The binder, an antibody Fv, covers a surface of the flagellar transcriptional regulator FlhC, from a Gammaproteobacteria bacterium, where helices bearing leucines and acidic residues meet a short aromatic strand and a cysteine-rich region.

Target sequence: MNLEETAVLLLLRSQHLDVGTIMDLLDLGDREFREMTTRNSQIHELLEARRQGTLPAIEVEPKQCLACSEWFMPYASERYCSDPCKVAGNIQNV

Starting design: VH: EVQLVESGGGLVQPGGSLRLSCAASGFTFSDYWMNWVRQAPGKGLEWVANINKNGALKYYVDSVRGRFTISRDNAKNSLYLQMNSLRAEDTAVYYCARDRRKQRFFPGSSFDYWGQGTLVTVSS VL: DIQMTQSPSTLSASVGDRVTITCRASQSIDNLLAWYQQKPRKAPKLLIYKASRLQSGVPSRFSGSGSGTEFTLTISSLQPDDFATYYCQQSQSLPATFGGGTKVEIK

The two are predicted to dock like this:
Amino acid sequence: MNLEETAVLLLLRSQHLDVGTIMDLLDLGDREFREMTTRNSQIHELLEARRQGTLPAIEVEPKQCLACSEWFMPYASERYCSDPCKVAGNIQNV
Amino acid sequence: EVQLVESGGGLVQPGGSLRLSCAASGFTFSDYWMNWVRQAPGKGLEWVANINKNGALKYYVDSVRGRFTISRDNAKNSLYLQMNSLRAEDTAVYYCARDRRKQRFFPGSSFDYWGQGTLVTVSS
Amino acid sequence: DIQMTQSPSTLSASVGDRVTITCRASQSIDNLLAWYQQKPRKAPKLLIYKASRLQSGVPSRFSGSGSGTEFTLTISSLQPDDFATYYCQQSQSLPATFGGGTKVEIK
Repeated sequence: MNLEETAVLLLLRSQHLDVGTIMDLLDLGDREFREMTTRNSQIHELLEARRQGTLPAIEVEPKQCLACSEWFMPYASERYCSDPCKVAGNIQNV
Repeated sequence: EVQLVESGGGLVQPGGSLRLSCAASGFTFSDYWMNWVRQAPGKGLEWVANINKNGALKYYVDSVRGRFTISRDNAKNSLYLQMNSLRAEDTAVYYCARDRRKQRFFPGSSFDYWGQGTLVTVSS
Repeated sequence: DIQMTQSPSTLSASVGDRVTITCRASQSIDNLLAWYQQKPRKAPKLLIYKASRLQSGVPSRFSGSGSGTEFTLTISSLQPDDFATYYCQQSQSLPATFGGGTKVEIK
């Protein structure tokens, strides 16, 4: 399983990201995504669960950085994607 | 329509300084990472620097690190390159270029819009 | 740094010819390769990204293929407008690096 497929599997478990947003985050086109779904049954299963509303909840969801709006995977309660963005956000929160 | 317009190029002596500007229009400037790419006369393309959407993250090619500073002012839709301690090998046309992607969650950069460039000549 | 080697450096072809340009990376870049066209005294224009994805507004006679370390740009039927220099560019890692260019001359 390649890095793109691994990232798709991770993001498809989000309760809040739609498939279109996931494809944009990973720079995937419709044909490329369809091919992934065909060759990886785990991707197909997650898409089916999303369609049927049976997707299990996950503890950590992707978030948008409060400073730069980049999507990232937070560690614990992080709200900034990087230390420079955290510094920039703290300066503006005076 | 997307437009990028560079300015500030010119003739400067070695050791001198120059500040390049790039005025952006036709898109939401603050949604994009921005780049400087240069091309020496008769030569190929060389990536110089990039900057993230809010200006907090900056990266440089080794040959300019410590001498050049990329910056942006999102309120003015403008990108800048401060060039200090200029050398003859910095002589090039400098292009402002937009990263095609609004998100950098996954690697892969390509530059979908470019300005027409501004010439910097470093010569005694 | 990842070095990008383009070949040939210069290519002469007639209108209607099938033209193939090659780009090789010094290490795997997966599919993170872009192709640009540049005409004299003009800025580069993005043709292809992710090795094979056609940029909007680019004619379908342009196509890209390859992955890993070997990539090709193909022009299926060369047109007078295709006289230009072509560059490949990797974005697997910083610094982004370009090939040395291929000048396509139309006879």

All structures and outcomes here come from computation, and none from measurement. Numbering is sequential along each chain and follows no antibody scheme. Binder residues are marked heavy or light, and unmarked residues belong to FlhC. Each trial is compared with the working design, the best one up to that point.

Trial 1, heavy N54P in CDR-H2, leaves the modelled interface essentially unchanged and is not kept. Proline rests against Cys68 as the asparagine does, suggesting that this contact does not need an amide.

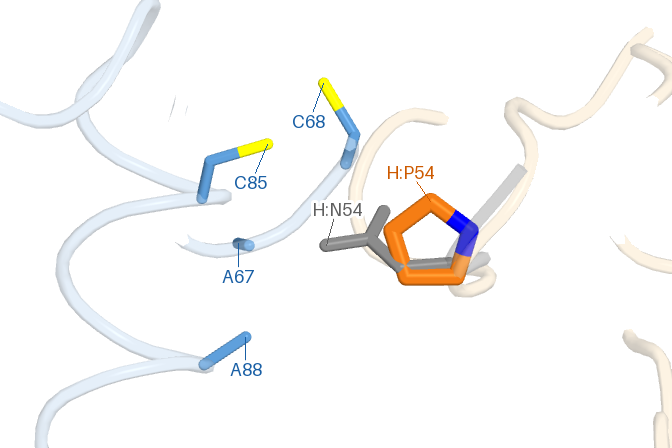
Heavy N54P is shown with Ala67, Cys68 and Cys85, the old side chain in gray, the new in orange and target residues in blue. Only one of the repeated predictions is pictured each time, with dashes for its possible hydrogen bonds; the text goes by what most predictions agree on, which may be fewer bonds.

In trial 2, heavy F106K in CDR-H3 weakens the modelled interaction. Phenylalanine lies against Leu3, Glu4 and Leu26, whereas the lysine variant cannot be placed reliably on FlhC. A charged side chain probably suits this leucine patch poorly, despite the neighbouring glutamate.

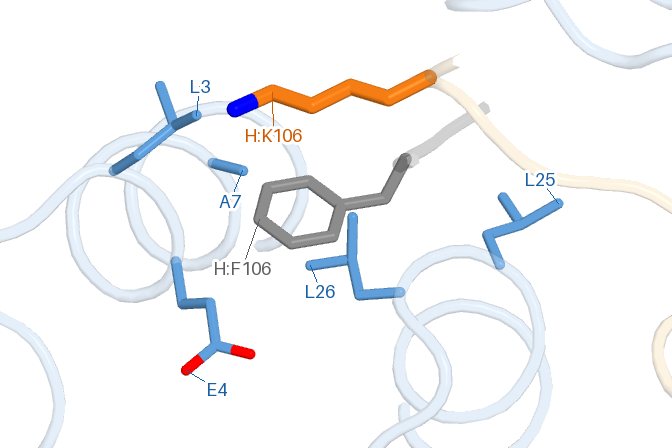
Heavy F106K is overlaid on the earlier pose beside Leu3, Glu4 and Leu26.

Trial 3, heavy R104P in CDR-H3, has little effect on predicted affinity and is set aside. Proline, which has no backbone NH, loses the backbone hydrogen bond to Glu70. Heavy Trp33 and heavy Asn52 gain contacts with that glutamate, which may compensate.

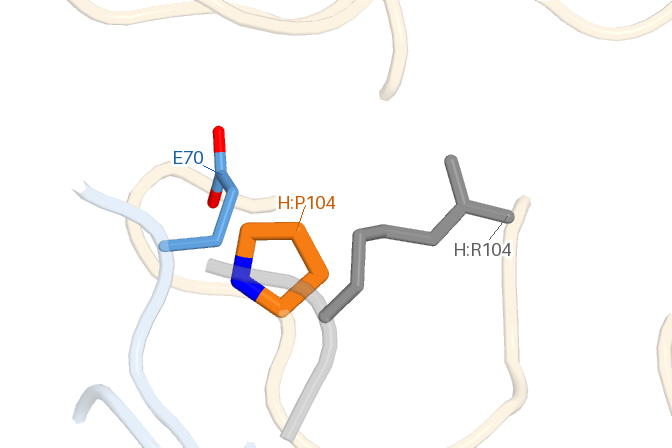
Heavy R104P is shown with Glu70.

With heavy F105D in trial 4, the modelled interface deteriorates sharply. This CDR-H3 phenylalanine spans Leu11, Leu25 and Leu26 on the helices and Trp71, Phe72 and Met73 along and just past the strand. Aspartate yields no dependable binding arrangement, plausibly because burying a carboxylate among nonpolar groups is costly.

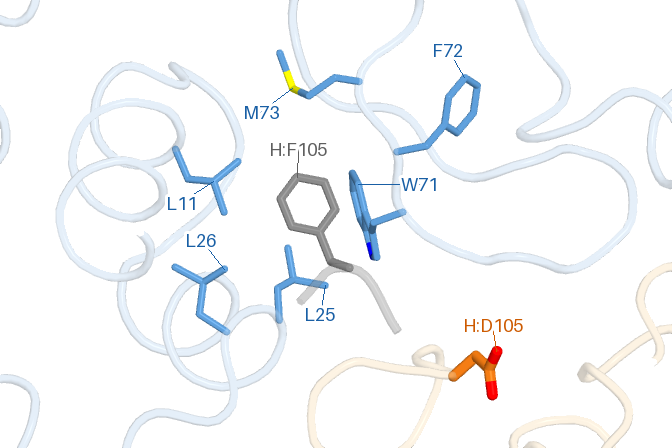
Heavy F105D is overlaid on the earlier pose among Leu25, Trp71, Phe72 and Met73.

Trial 5, heavy R100F in CDR-H3, is expected to reduce affinity greatly. Arginine forms a salt bridge with Asp27 that phenylalanine cannot supply, and the variant's placement becomes uncertain. The charge pair may help orient the loop.

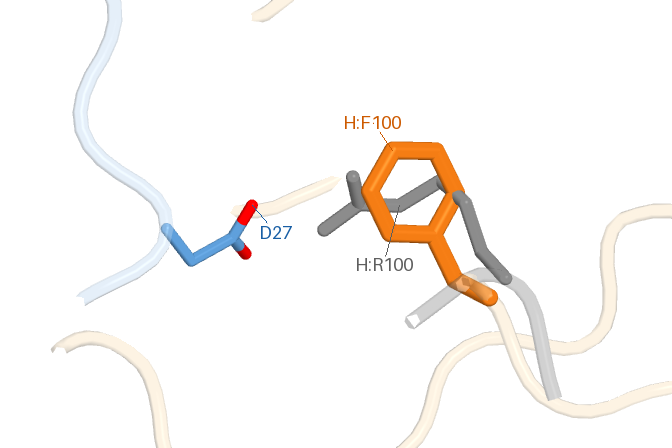
Heavy R100F is overlaid on the earlier pose beside Asp27.

In trial 6, light Q92L in CDR-L3 improves the modelled interface and enters the working design. Glutamine has no persistent contact, and leucine only grazes Leu3. However, light Asp30 now packs against Leu3 and hydrogen bonds to its backbone, while light Lys50 bonds to the Leu26 backbone. The benefit may therefore be indirect, and it comes despite a lost salt bridge between light Arg53 and Glu32.

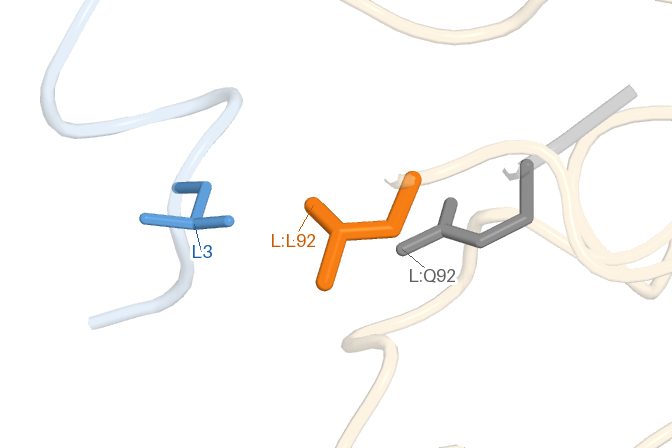
Light Q92L is shown with Leu3.

Trial 7 introduces heavy N52K in CDR-H2, and the modelled interaction gets weaker. Lysine presses against Cys68 and Cys85, which asparagine scarcely reaches, but hydrogen bonds from heavy Asn54 to Ala67 and heavy Arg104 to Glu70 disappear. The longer, charged side chain may displace its neighbours.

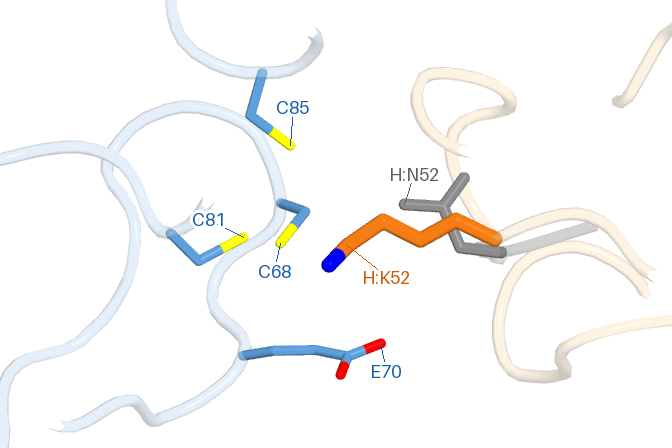
Heavy N52K is shown with Cys68, Glu70, Cys81 and Cys85.

Trial 8, heavy K53N/light R53F, is expected to reduce affinity substantially. The heavy mutation gives up a CDR-H2 salt bridge to Glu70, and the light mutation gives up a CDR-L2 salt bridge to Glu4 while retaining contact with Glu32. Poorer charge complementarity is a likely cause, though neither mutation is tested alone.

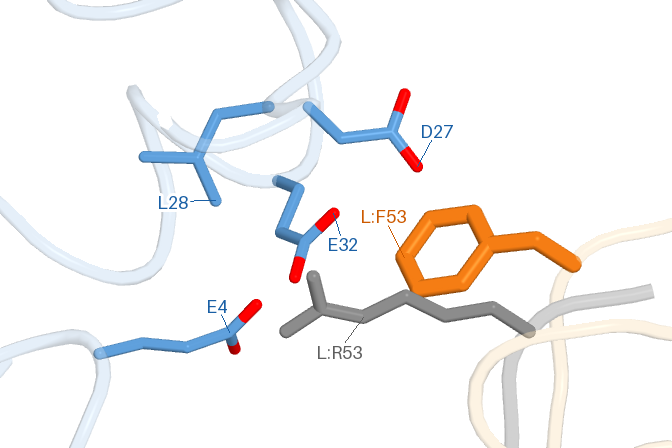
Light R53F is shown with Glu4, Asp27, Leu28 and Glu32.

With heavy R100N/light R53Y in trial 9, the modelled interface deteriorates. Asparagine fails to hold Asp27, and tyrosine touches Glu32 without replacing the salt bridge to Glu4. Removing positive charge opposite these acids again appears unfavourable, but each mutation's share is unknown.

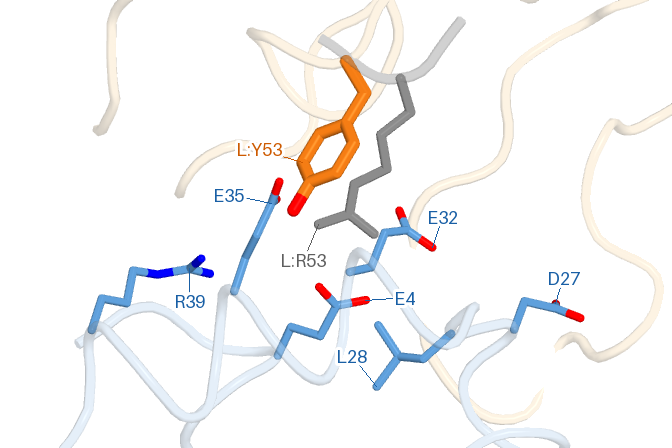
Light R53Y is shown with Glu4, Asp27, Glu32 and Glu35.

In trial 10, heavy Q103I/R104N strengthens the modelled interaction, and both CDR-H3 mutations are carried forward. Where glutamine meets only Leu25, isoleucine also reaches Asp24 and Trp71. The new asparagine has no lasting contact, giving up the arginine's packing and backbone hydrogen bond with Glu70. Broader nonpolar packing may outweigh that loss, although the gain can only be assigned to the pair.

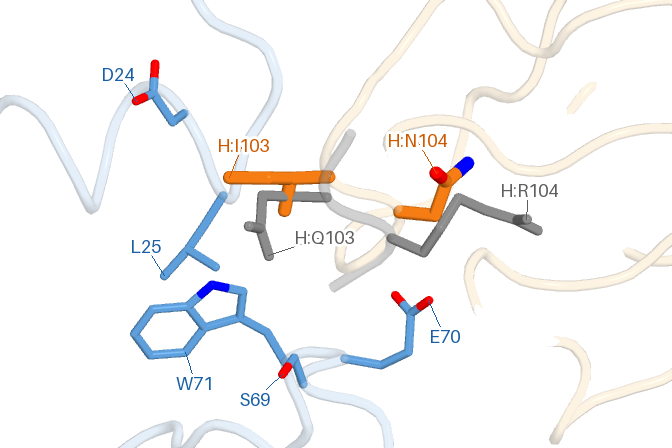
Heavy Q103I/R104N is shown with Asp24, Leu25, Glu70 and Trp71.

Trial 11, heavy F105L, is expected to reduce affinity. In the working design the ring touches Leu25, Pro62, Trp71, Phe72 and Met73, of which leucine retains only Phe72. Hydrophobicity alone seems insufficient without the reach and flat shape of phenylalanine.

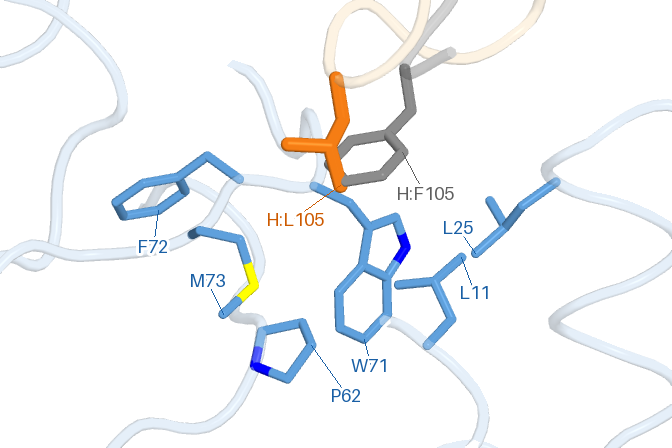
Heavy F105L is shown with Leu25, Pro62, Trp71, Phe72 and Met73.

Trial 12 makes heavy N104R/F106R, and the modelled interaction gets much weaker. The variant has no reliable placement and lacks the ring that covers Leu3, Glu4, Ala7 and Leu26. Because earlier designs accommodate heavy Arg104, and lysine at heavy 106 is also unfavourable, replacing the phenylalanine is the likelier cause.

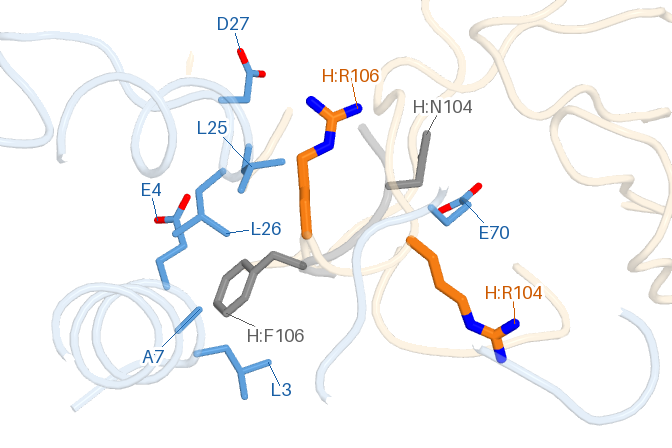
Heavy N104R/F106R is shown with Leu3, Glu4, Ala7, Leu26 and Glu70.

Trial 13, heavy A56I in CDR-H2, is expected to enhance affinity and joins the working design. Alanine only brushes Cys68, Pro84 and Cys85, whereas isoleucine settles against Ala67, Pro84 and Cys85. Heavy Leu57 also gains contact with Cys85. The larger branched side chain appears to fill space over this nonpolar patch.

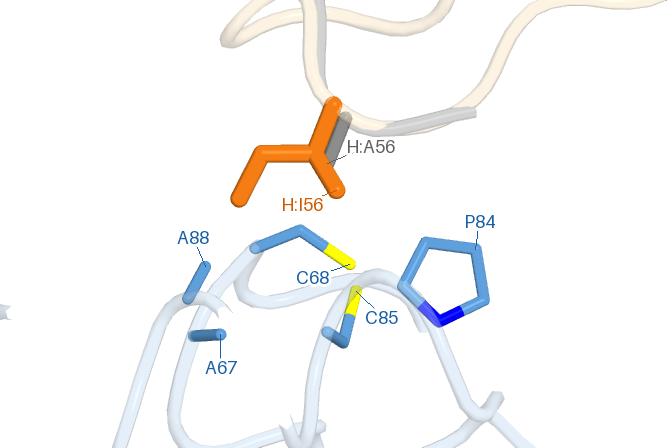
Heavy A56I is shown with Ala67, Cys68, Pro84 and Cys85.

With heavy F105G in trial 14, the modelled interface deteriorates markedly. Glycine keeps none of the ring's contacts, and light chain hydrogen bonds to Glu4 and the Asp27 backbone also vanish. An empty pocket and a more flexible loop could both contribute.

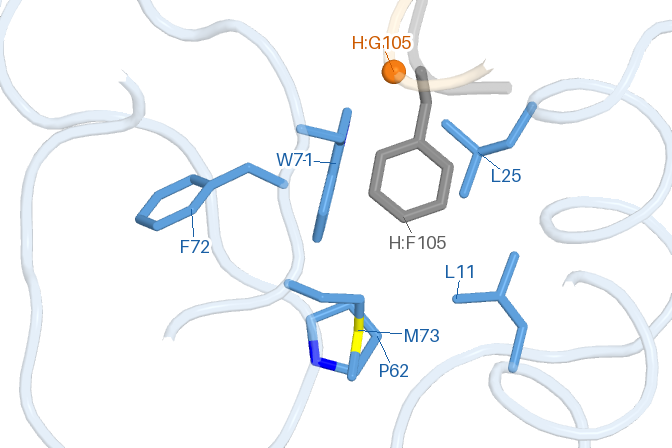
Heavy F105G is shown with Leu25, Pro62, Trp71, Phe72 and Met73.

In trial 15, heavy N52S/F105W weakens the modelled interaction. Serine, like the asparagine before it, hardly meets the target, while tryptophan keeps the phenylalanine's partners and adds Leu11 and Leu26. These contacts do not explain the decline, and either mutation could be responsible.

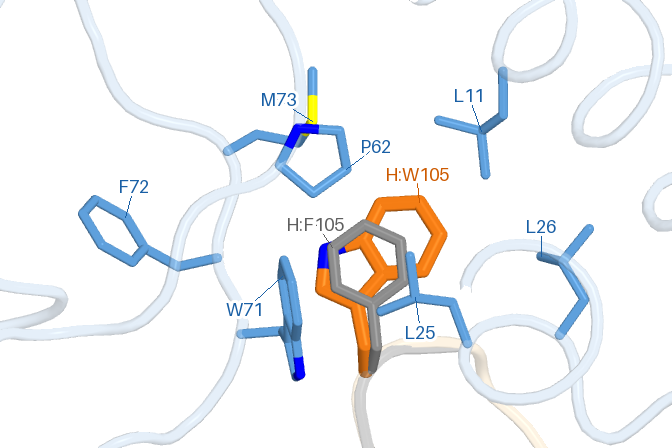
Heavy F105W is shown with Leu11, Leu25, Leu26, Trp71 and Phe72.

Trial 16, light D30N in CDR-L1, leaves expected affinity about level and is not adopted. Asparagine stays against Leu3 but loses the hydrogen bond to its backbone and the contact with Asn2. The negative charge seems dispensable here.

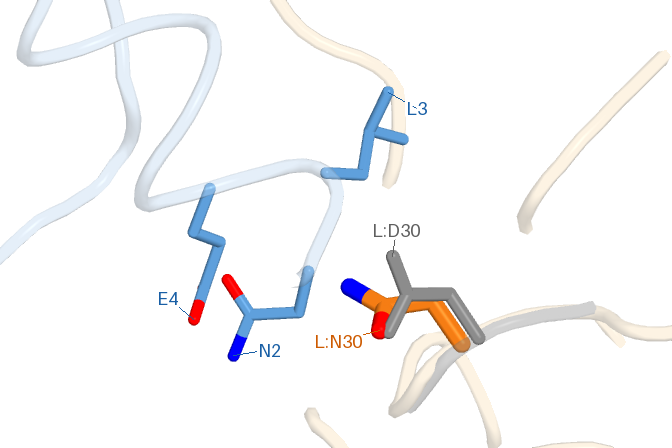
Light D30N is shown with Asn2, Leu3 and Glu4.

Trial 17 introduces heavy F106Y, and the modelled interface deteriorates. Tyrosine preserves the ring's contacts and adds a hydrogen bond to the Glu4 backbone. Yet heavy Arg101, heavy Ile103 and heavy Phe105 lose their packing against Asp27, Asp24 and Leu25, respectively, suggesting that accommodating the hydroxyl shifts CDR-H3.

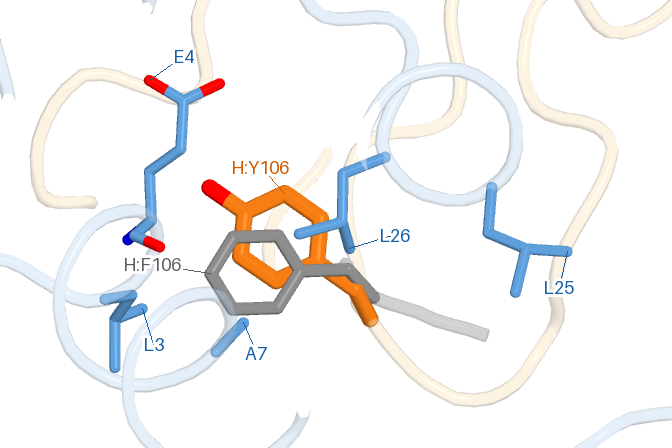
Heavy F106Y is shown with Leu3, Glu4, Ala7 and Leu26.

Trial 18, heavy I56R/R101S, is expected to reduce affinity severely. It puts a charge where isoleucine covers Ala67, Pro84 and Cys85, and removes an arginine lying against Asp27. No trustworthy arrangement of the complex emerges, and either change might account for that.

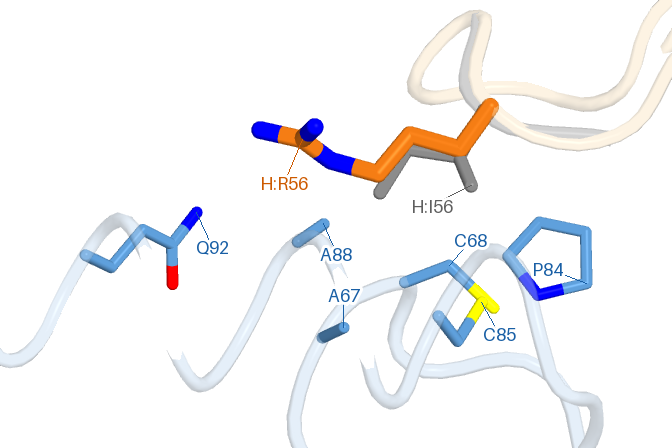
Heavy I56R is overlaid on the earlier pose beside Ala67, Pro84 and Cys85.

The best design overall is that of trial 13, carrying heavy A56I/Q103I/R104N and light Q92L. Its modelled interface is far better than the starting one and is predicted with confidence.

Final design: VH: EVQLVESGGGLVQPGGSLRLSCAASGFTFSDYWMNWVRQAPGKGLEWVANINKNGILKYYVDSVRGRFTISRDNAKNSLYLQMNSLRAEDTAVYYCARDRRKINFFPGSSFDYWGQGTLVTVSS VL: DIQMTQSPSTLSASVGDRVTITCRASQSIDNLLAWYQQKPRKAPKLLIYKASRLQSGVPSRFSGSGSGTEFTLTISSLQPDDFATYYCQQSLSLPATFGGGTKVEIK

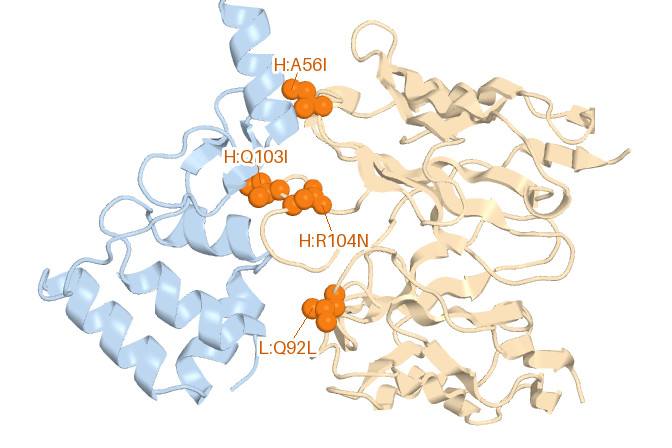
The final complex is shown with FlhC in pale blue, the binder in pale orange and side chains that differ from the start as orange spheres.

Against this target, the predictions favour a nonpolar CDR-H3 core flanked by positive charge. Phenylalanine is preferred at heavy 105, between Leu25 and the aromatic strand, and at heavy 106, against Leu3, Ala7 and Leu26. Isoleucine suits heavy 56 over Pro84 and Cys85, as well as heavy 103 when paired with heavy Asn104, and leucine is favoured at light 92. Around this core, heavy Arg100, heavy Arg101, light Lys50 and light Arg53 face the acidic patch of Glu4, Asp27 and Glu32, while heavy Trp33 hydrogen bonds to Glu70, although heavy Trp33 and light Lys50 are never varied.

The predictions argue against charge at heavy 105 or 106, smaller side chains at heavy 105, tyrosine at heavy 106, lysine at heavy 52 and removal of the basic residues facing the acidic patch. An added contact does not ensure a better modelled interface, particularly when neighbouring residues lose theirs.